# Designing a minibinder against an SRPBCC family protein

The target is an SRPBCC family protein from Bacteroidota.

Target sequence: MTRIESKQVEIARSPQALYDFLQDMNNFQQLLPQDRISEWKSDGRSCSFKVQGAATIGLELAGGTPPHQVRMKATDRSPFPFTLDVFLEENGAGTKARQVFEADLNPFIKMMVESPLKNLFDHIADKMVTLHA

Starting binder sequence: SKLLKKFEQVLLKLKKNWEEFKAAGKSTDKEFWAWVDEQIAEAKEDLQDVLIATGEAGDPAAEAEYEWYIGGIIWISWLLGHQLQNN

Folding the sequences together gives this model.
Amino acid sequence: MTRIESKQVEIARSPQALYDFLQDMNNFQQLLPQDRISEWKSDGRSCSFKVQGAATIGLELAGGTPPHQVRMKATDRSPFPFTLDVFLEENGAGTKARQVFEADLNPFIKMMVESPLKNLFDHIADKMVTLHA
Amino acid sequence: SKLLKKFEQVLLKLKKNWEEFKAAGKSTDKEFWAWVDEQIAEAKEDLQDVLIATGEAGDPAAEAEYEWYIGGIIWISWLLGHQLQNN
């Protein structure tokens, strides 16, 4: 089991506000790096998009514990199964947020993706800060 | 399988090429995405060569396995390209 954690960030919104924000997958779209993404589709609770015009990523809300945890999981459209959890801790009027990605990856894929996946999740974390500044 | 073994070799080559590209320090956004396009093209060619060499070109199971590996390479190279942009 491969487990990758984002950095922790402080966001100027309550855990409930961020939980509600993440309940619409269209809001997740703006958290992603935008280069080479196309064909965004979402019904609000799930999304799919293509990277580089070819590889499809699918993601859906899969429960969690309101307002402190949002769980997302890969849909069948994704190249492999994974989960992404967003943890939202009280921090005065704001939130300390961090993400945990989990997947069973073969060792060669794991070696390739650990660093760039952490970079991806740190980017998502930074976008959450700037959007809710 | 021979296709799986080639996929693993392609990943190792991608890792080596990534480290060399980073070390060169020559990075505009154009150079990052051009590098990504080259890695995908090389990977497609390498894996297609295996399908041809094994006589499996056109076999539905082998083509599905190929598409799976190419999808992974496309996804991984996107992640690497974004990391090169230092975002």

Every structure and binding effect described here is a computer prediction, with nothing measured in the lab.

## Trial 1: D37F

Q: What does D37F do in the binder's second helix?

A: It is predicted to be very harmful. Binder Asp37 forms a salt bridge with Arg36 in a target loop, and with phenylalanine there the binder can no longer be placed reliably. A bulky, uncharged ring is probably a poor partner for this polar patch. The starting design remains the parent sequence.

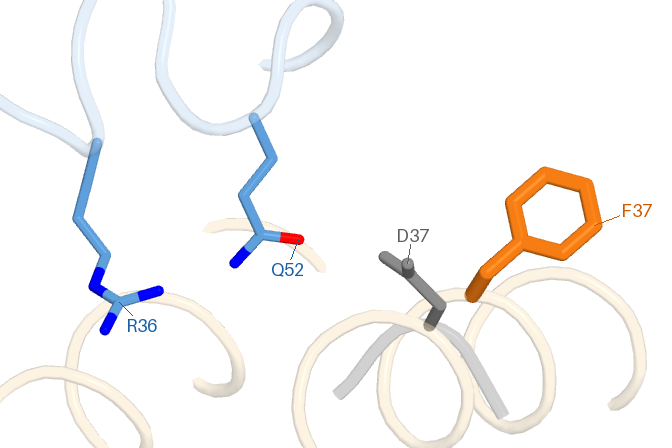
D37F, with the old side chain in gray, the new one in orange, and target Arg36 and Gln52 in blue. In every panel, a dashed line is a polar contact in that particular model; the text follows the consensus of the predictions, so the two can differ.

## Trial 2: W68R/G71W

Q: How does W68R/G71W fare in helix 3?

A: The modelled interface improves, and both changes enter the parent sequence. Binder Trp68 rests on target Pro79, whereas Arg68 has no steady partner. Binder Gly71 only grazes target Ala55, but Trp71 covers Ala55, Pro79 and Phe80 and hydrogen-bonds to the Thr56 backbone. Filling this space plausibly helps, though neither change is tested alone.

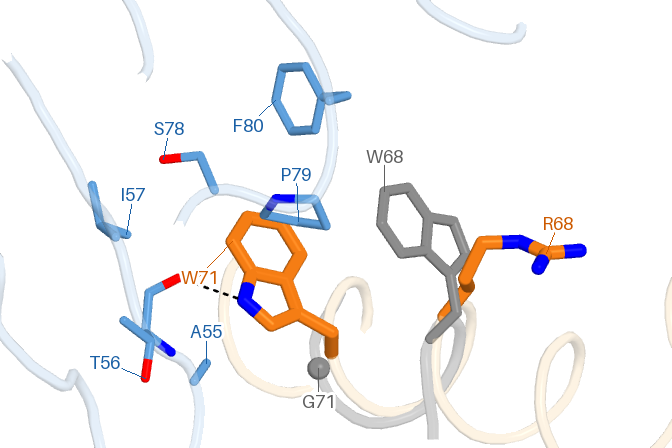
W68R/G71W beside target Ala55, Thr56, Pro79 and Phe80.

## Trial 3: E8N/Q83K

Q: What happens with E8N/Q83K, in helices 1 and 3?

A: The variant scores far below the parent sequence, with no dependable binding pose. Beforehand, binder Glu8 lies against target Phe108, while binder Gln83 hydrogen-bonds to target Ser115 and touches Pro116 and Asn119. Either the shorter asparagine or the charged lysine could be responsible.

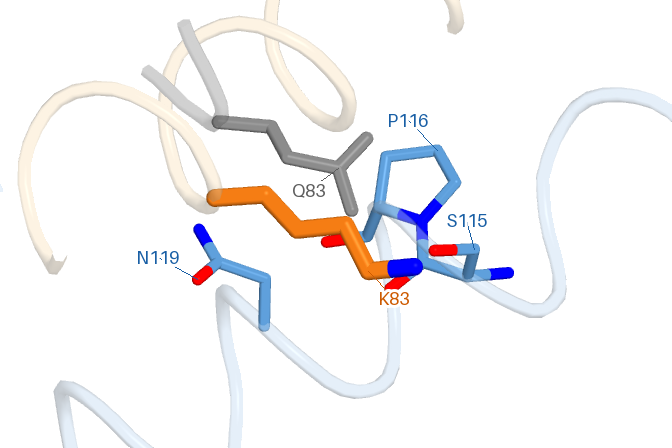
Q83K laid onto the earlier design's pose, near target Ser115, Pro116 and Asn119.

## Trial 4: Q83I

Q: And if position 83 changes alone, as Q83I?

A: A much weaker binder is expected. Ile83 still meets target Pro116 and Asn119, but its hydrocarbon side chain cannot hydrogen-bond to Ser115. Binder Leu80 also loses touch with target Pro116. This suggests that packing alone cannot replace the glutamine's polar tip.

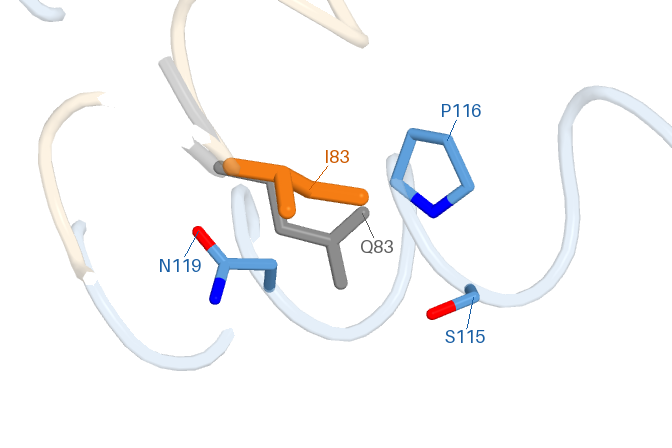
Q83I facing target Ser115, Pro116 and Asn119.

## Trial 5: L11F/L12V

Q: How does helix 1 respond to L11F/L12V?

A: The modelled interface deteriorates. Binder Leu11 contacts target Phe108, Ile109 and Met112, and Phe11 keeps the latter pair but loses Phe108. Binder Val12 touches target Phe108, as the leucine does. Leucines may fit this hydrophobic helix better, although a distant hydrogen bond from binder Gln85 to target Asp35 also disappears.

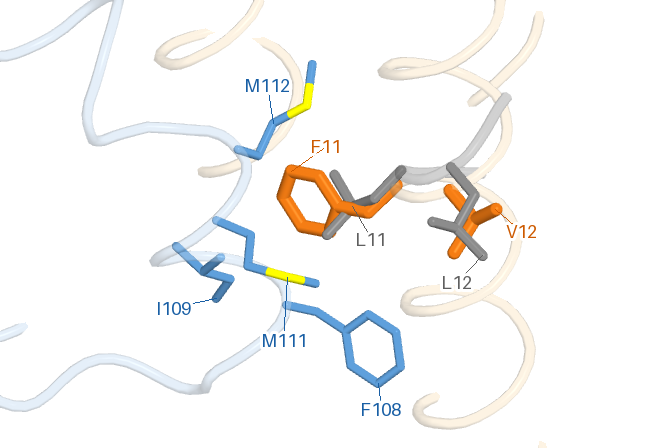
L11F/L12V alongside target Phe108, Ile109, Met111 and Met112.

## Trial 6: H82V

Q: What is the effect of H82V, near the end of helix 3?

A: It is predicted to be very helpful and joins the parent sequence. Binder His82 touches target Pro33 and Asp35 and hydrogen-bonds to the Asp35 backbone, while Val82 keeps only Pro33. Nearby, binder Trp78 moves its hydrogen bond from the backbone of target Asp35 to that of Arg36, and settles against that arginine. The smaller valine may let the loop sit more comfortably around the tryptophan.

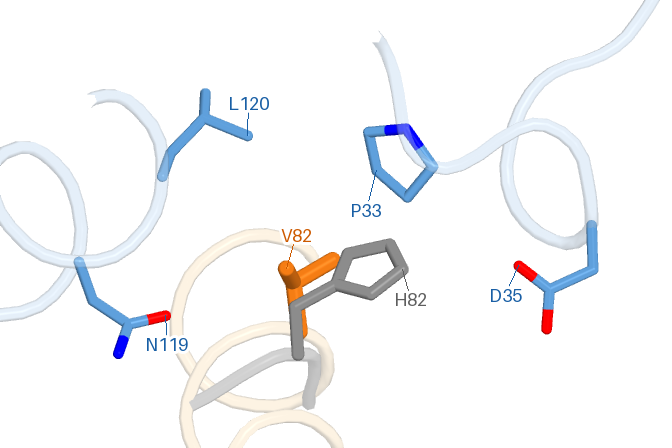
H82V with target Pro33, Asp35, Asn119 and Leu120.

## Trial 7: G72I

Q: What comes of adding a side chain with G72I?

A: The change is predicted to be harmless but no real help, so it is not kept. Binder Gly72 has no steady target contact, whereas Ile72 reaches target Ile109. Losses elsewhere may offset this: binder Trp71 leaves target Phe80, and binder Leu79 leaves target Val113.

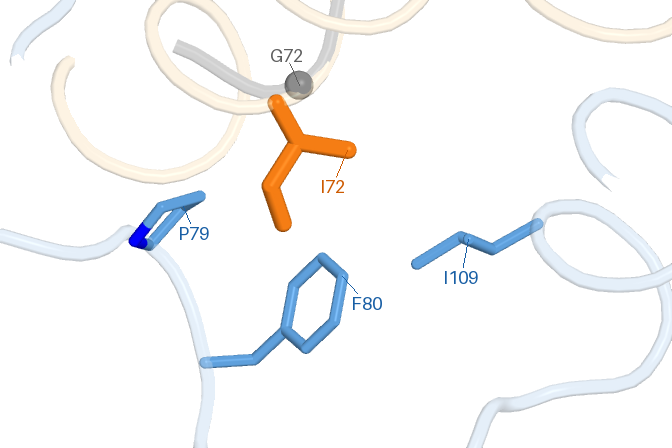
G72I near target Pro79, Phe80 and Ile109.

## Trial 8: W78L/V82Q/Q83Y

Q: Where does W78L/V82Q/Q83Y rank?

A: It scores far below the parent sequence, and no convincing complex forms. Binder Trp78 normally spans target Pro33, Arg36, Val51, Gln52 and Leu120, and leucine offers neither its breadth nor its hydrogen bond. The binder also gives up Val82, which sits on target Pro33, and Gln83, which bonds to target Ser115. The blame cannot be assigned to any single change.

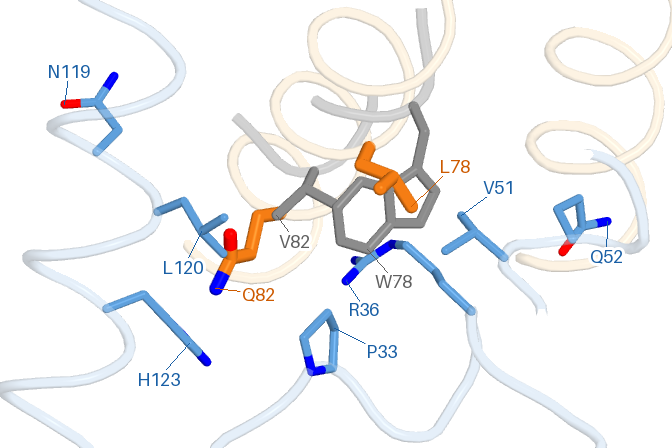
W78L and V82Q among target Pro33, Arg36, Val51, Gln52 and Leu120.

## Trial 9: W71S/I74Q/W75L

Q: What does W71S/I74Q/W75L do to the middle of helix 3?

A: This variant is less likely to bind, by the model. Of Trp71's partners, binder Ser71 retains only target Pro79. Binder Ile74 packs against target Gln52 and Ala55, while Gln74 merely brushes Ala54 and Ala55. Binder Leu75 keeps target Phe80 but trades Val113 and Leu117 for Ile57. Together, the changes probably bury less hydrophobic surface.

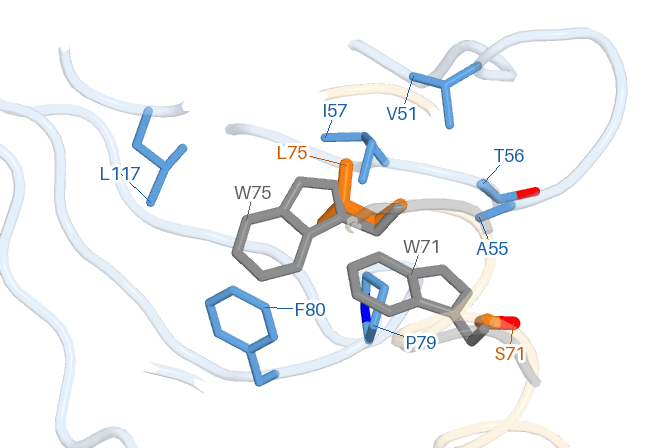
W71S and W75L with target Ala55, Ile57, Pro79, Phe80 and Leu117.

## Trial 10: L79N/V82H/Q83L

Q: How about L79N/V82H/Q83L?

A: The combination is predicted to be very harmful, leaving the binder's position uncertain. Binder Leu79 nestles among target Val113, Pro116, Leu117 and Leu120, an unlikely home for polar asparagine. The other changes undo H82V and remove the hydrogen bond to target Ser115, so each could contribute.

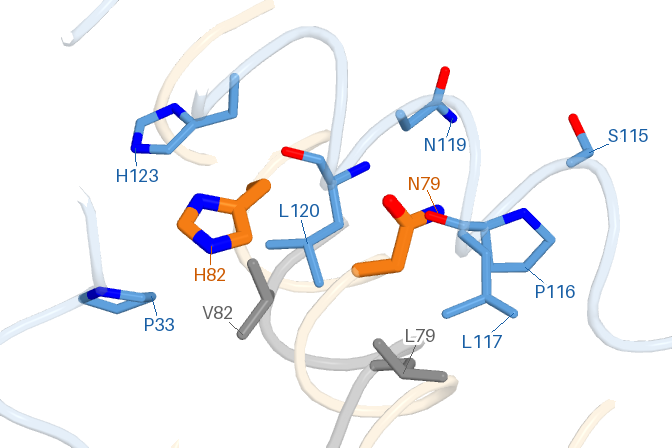
L79N and V82H beside target Pro33, Pro116, Leu117 and Leu120.

## Trial 11: V36A/W75F

Q: What follows from V36A/W75F, in helices 2 and 3?

A: The variant is expected to be a weaker binder than the parent sequence. Binder Val36 leans on target Gln52, which Ala36 hardly reaches. Binder Trp75 contacts target Phe80, Val113 and Leu117, while Phe75 meets Ile57 instead. Shrinking both side chains may loosen the fit in this setting, but their effects are not separated.

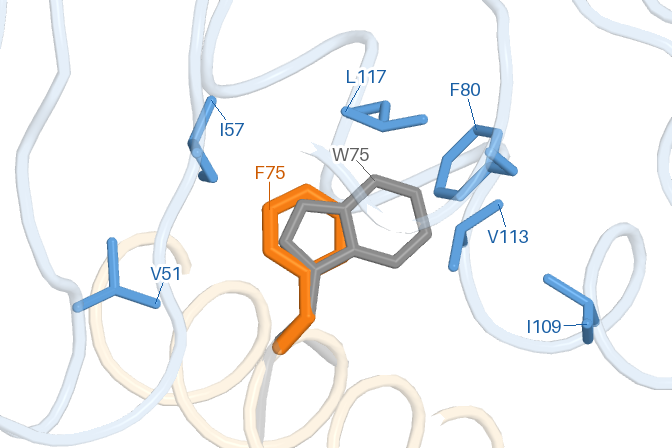
W75F amid target Ile57, Phe80, Val113 and Leu117.

## Trial 12: L79F

Q: How does the aromatic swap L79F turn out?

A: By the model, the design is far less likely to bind, and it finds no reliable pose. Phenylalanine preserves the hydrophobic character of binder Leu79, so shape is the likely problem. The space by target Val113, Pro116, Leu117 and Leu120 may be too tight for a rigid ring.

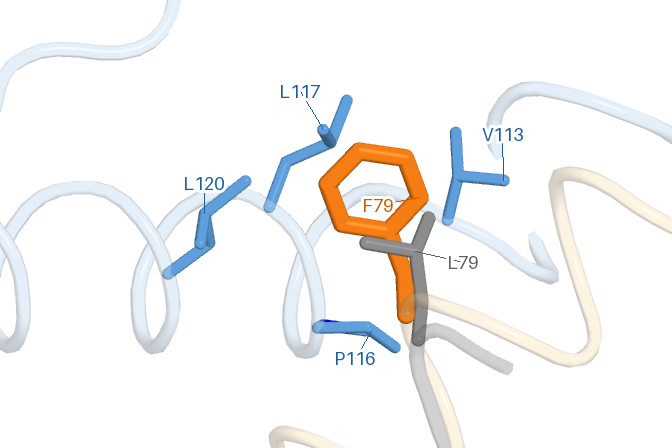
L79F against target Val113, Pro116, Leu117 and Leu120.

## Trial 13: W33D

Q: What happens when W33D puts a charge on helix 2?

A: It scores about level with the parent sequence and is not carried forward. Binder Trp33 lies against target Arg36 and Gln52, whereas Asp33 forms a salt bridge with the first and a hydrogen bond with the second. Polar contacts appear to replace packing at little net cost.

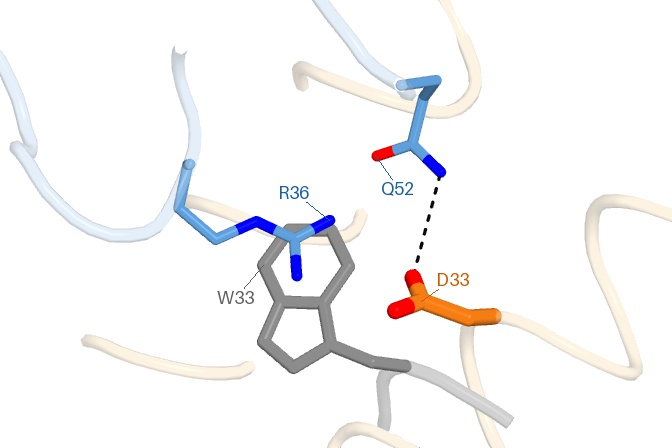
W33D next to target Arg36 and Gln52.

## Trial 14: W75L

Q: What does W75L do on its own?

A: The modelled interface deteriorates. Binder Leu75 touches target Ile57 in place of Phe80, Val113 and Leu117, and binder Trp78 loses its packing and hydrogen bond with target Arg36. Leucine may lack the broad aromatic face that suits this pocket.

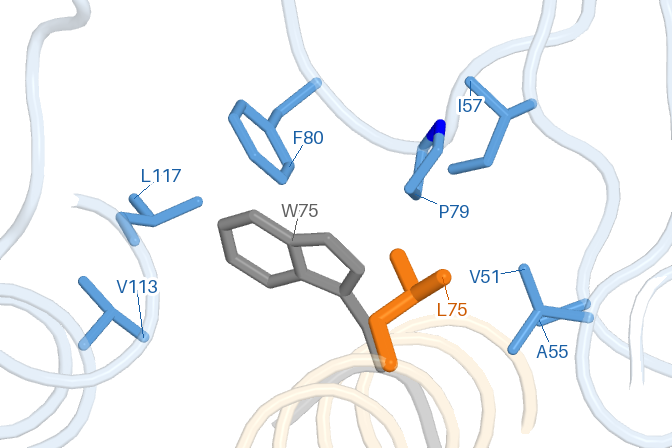
W75L surrounded by target Ile57, Phe80, Val113 and Leu117.

## Trial 15: W33E/Q83N

Q: How does W33E/Q83N compare with the parent sequence?

A: It scores far below, with no trustworthy placement on the target. The changes replace binder Trp33, by target Arg36 and Gln52, and shorten the amide that bonds to target Ser115. Since position 33 tolerates aspartate, suspicion falls on the reach of binder Asn83, though this trial does not isolate it.

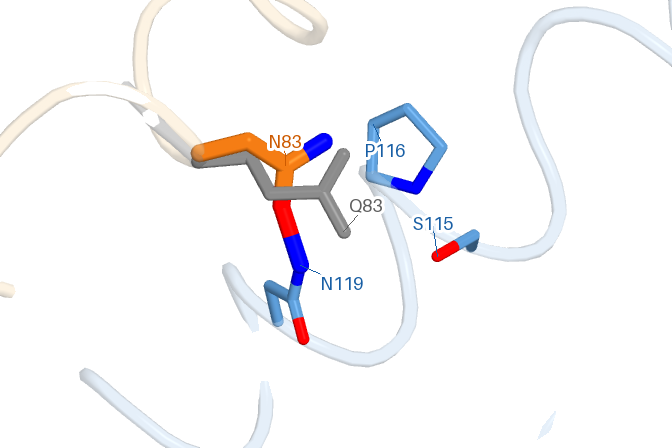
Q83N opposite target Ser115, Pro116 and Asn119.

## Trial 16: V36A/G72I/S77I

Q: What is the result of V36A/G72I/S77I?

A: The set is predicted to be helpful, and all three changes enter the parent sequence. Binder Ile72 reaches target Ile109 and binder Ile77 meets target Gln52, where glycine and serine have no steady contacts. Binder Ala36 largely lets go of that glutamine, so Ile77 may be taking over the valine's role. Elsewhere, binder Asp29 gains a salt bridge to target Arg36. G72I alone is neutral, so the gain seems to need at least one of its companions.

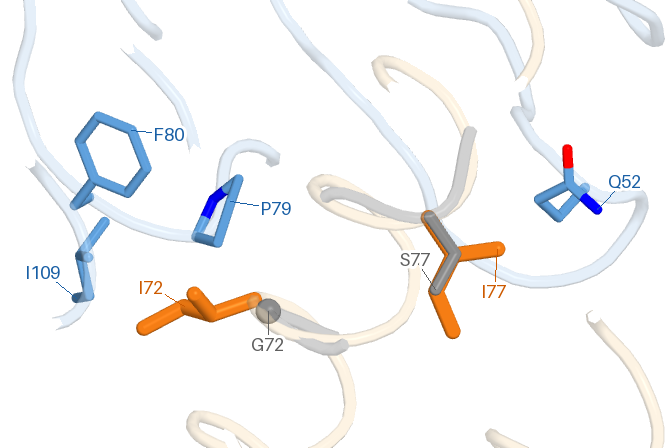
G72I and S77I with target Gln52, Pro79, Phe80 and Ile109.

## Trial 17: W75F

Q: How does W75F fare in this parent sequence?

A: A stronger binder is expected, and the change is kept. Binder Trp75 here touches target Ile57, Phe80, Val113 and Leu117, while Phe75 settles on Ile57, Pro79 and Phe80. Binder Leu11 also regains target Met112. This variant differs from that of trial 11 only by G72I/S77I, which suggests that the smaller ring's value depends on the packing around it.

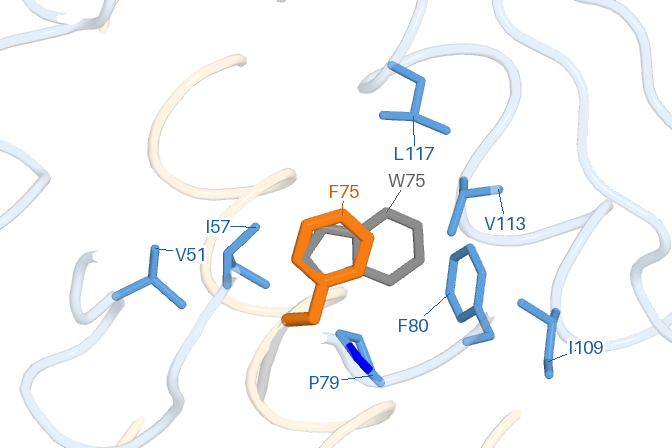
W75F among target Ile57, Pro79, Phe80, Val113 and Leu117.

## The top-ranked design

The best design carries V36A/W68R/G71W/G72I/W75F/S77I/H82V. It scores far above the start, and its interface is predicted with confidence.

Final binder sequence: SKLLKKFEQVLLKLKKNWEEFKAAGKSTDKEFWAWADEQIAEAKEDLQDVLIATGEAGDPAAEAEYERYIWIIIFIIWLLGVQLQNN

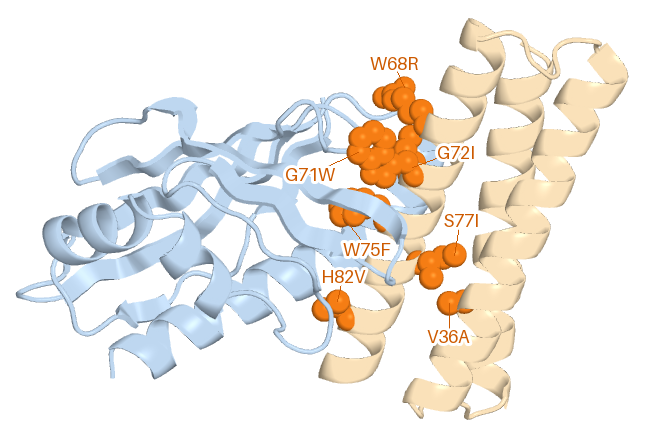
The whole final complex, with the target in pale blue, the binder in pale orange, and side chains that differ from the start as orange spheres.

## What this target wants from a binder

The predictions favor a largely hydrophobic face on binder helix 3. Tryptophan suits position 71, where it covers target Ala55 and Pro79 and bonds to the Thr56 backbone. Binder Trp78 similarly combines packing with a bond to the backbone of target Arg36. Position 75 prefers an aromatic ring, with phenylalanine ahead once the binder has Ala36, Ile72 and Ile77. Leucine at 79 fits the target helix, compact valine at 82 suits target Pro33, and glutamine at 83 supplies the hydrogen bond to target Ser115.

Around this core, the models favor binder Leu11 and Leu12 against target Phe108, and an acidic residue on helix 2 within reach of target Arg36. Binder position 33 accepts either tryptophan or aspartate.

The predictions argue against phenylalanine at binder positions 37 and 79, leucine at 75 and histidine at 82. Every variant that replaces Gln83 also ranks far lower, although only isoleucine is tested alone.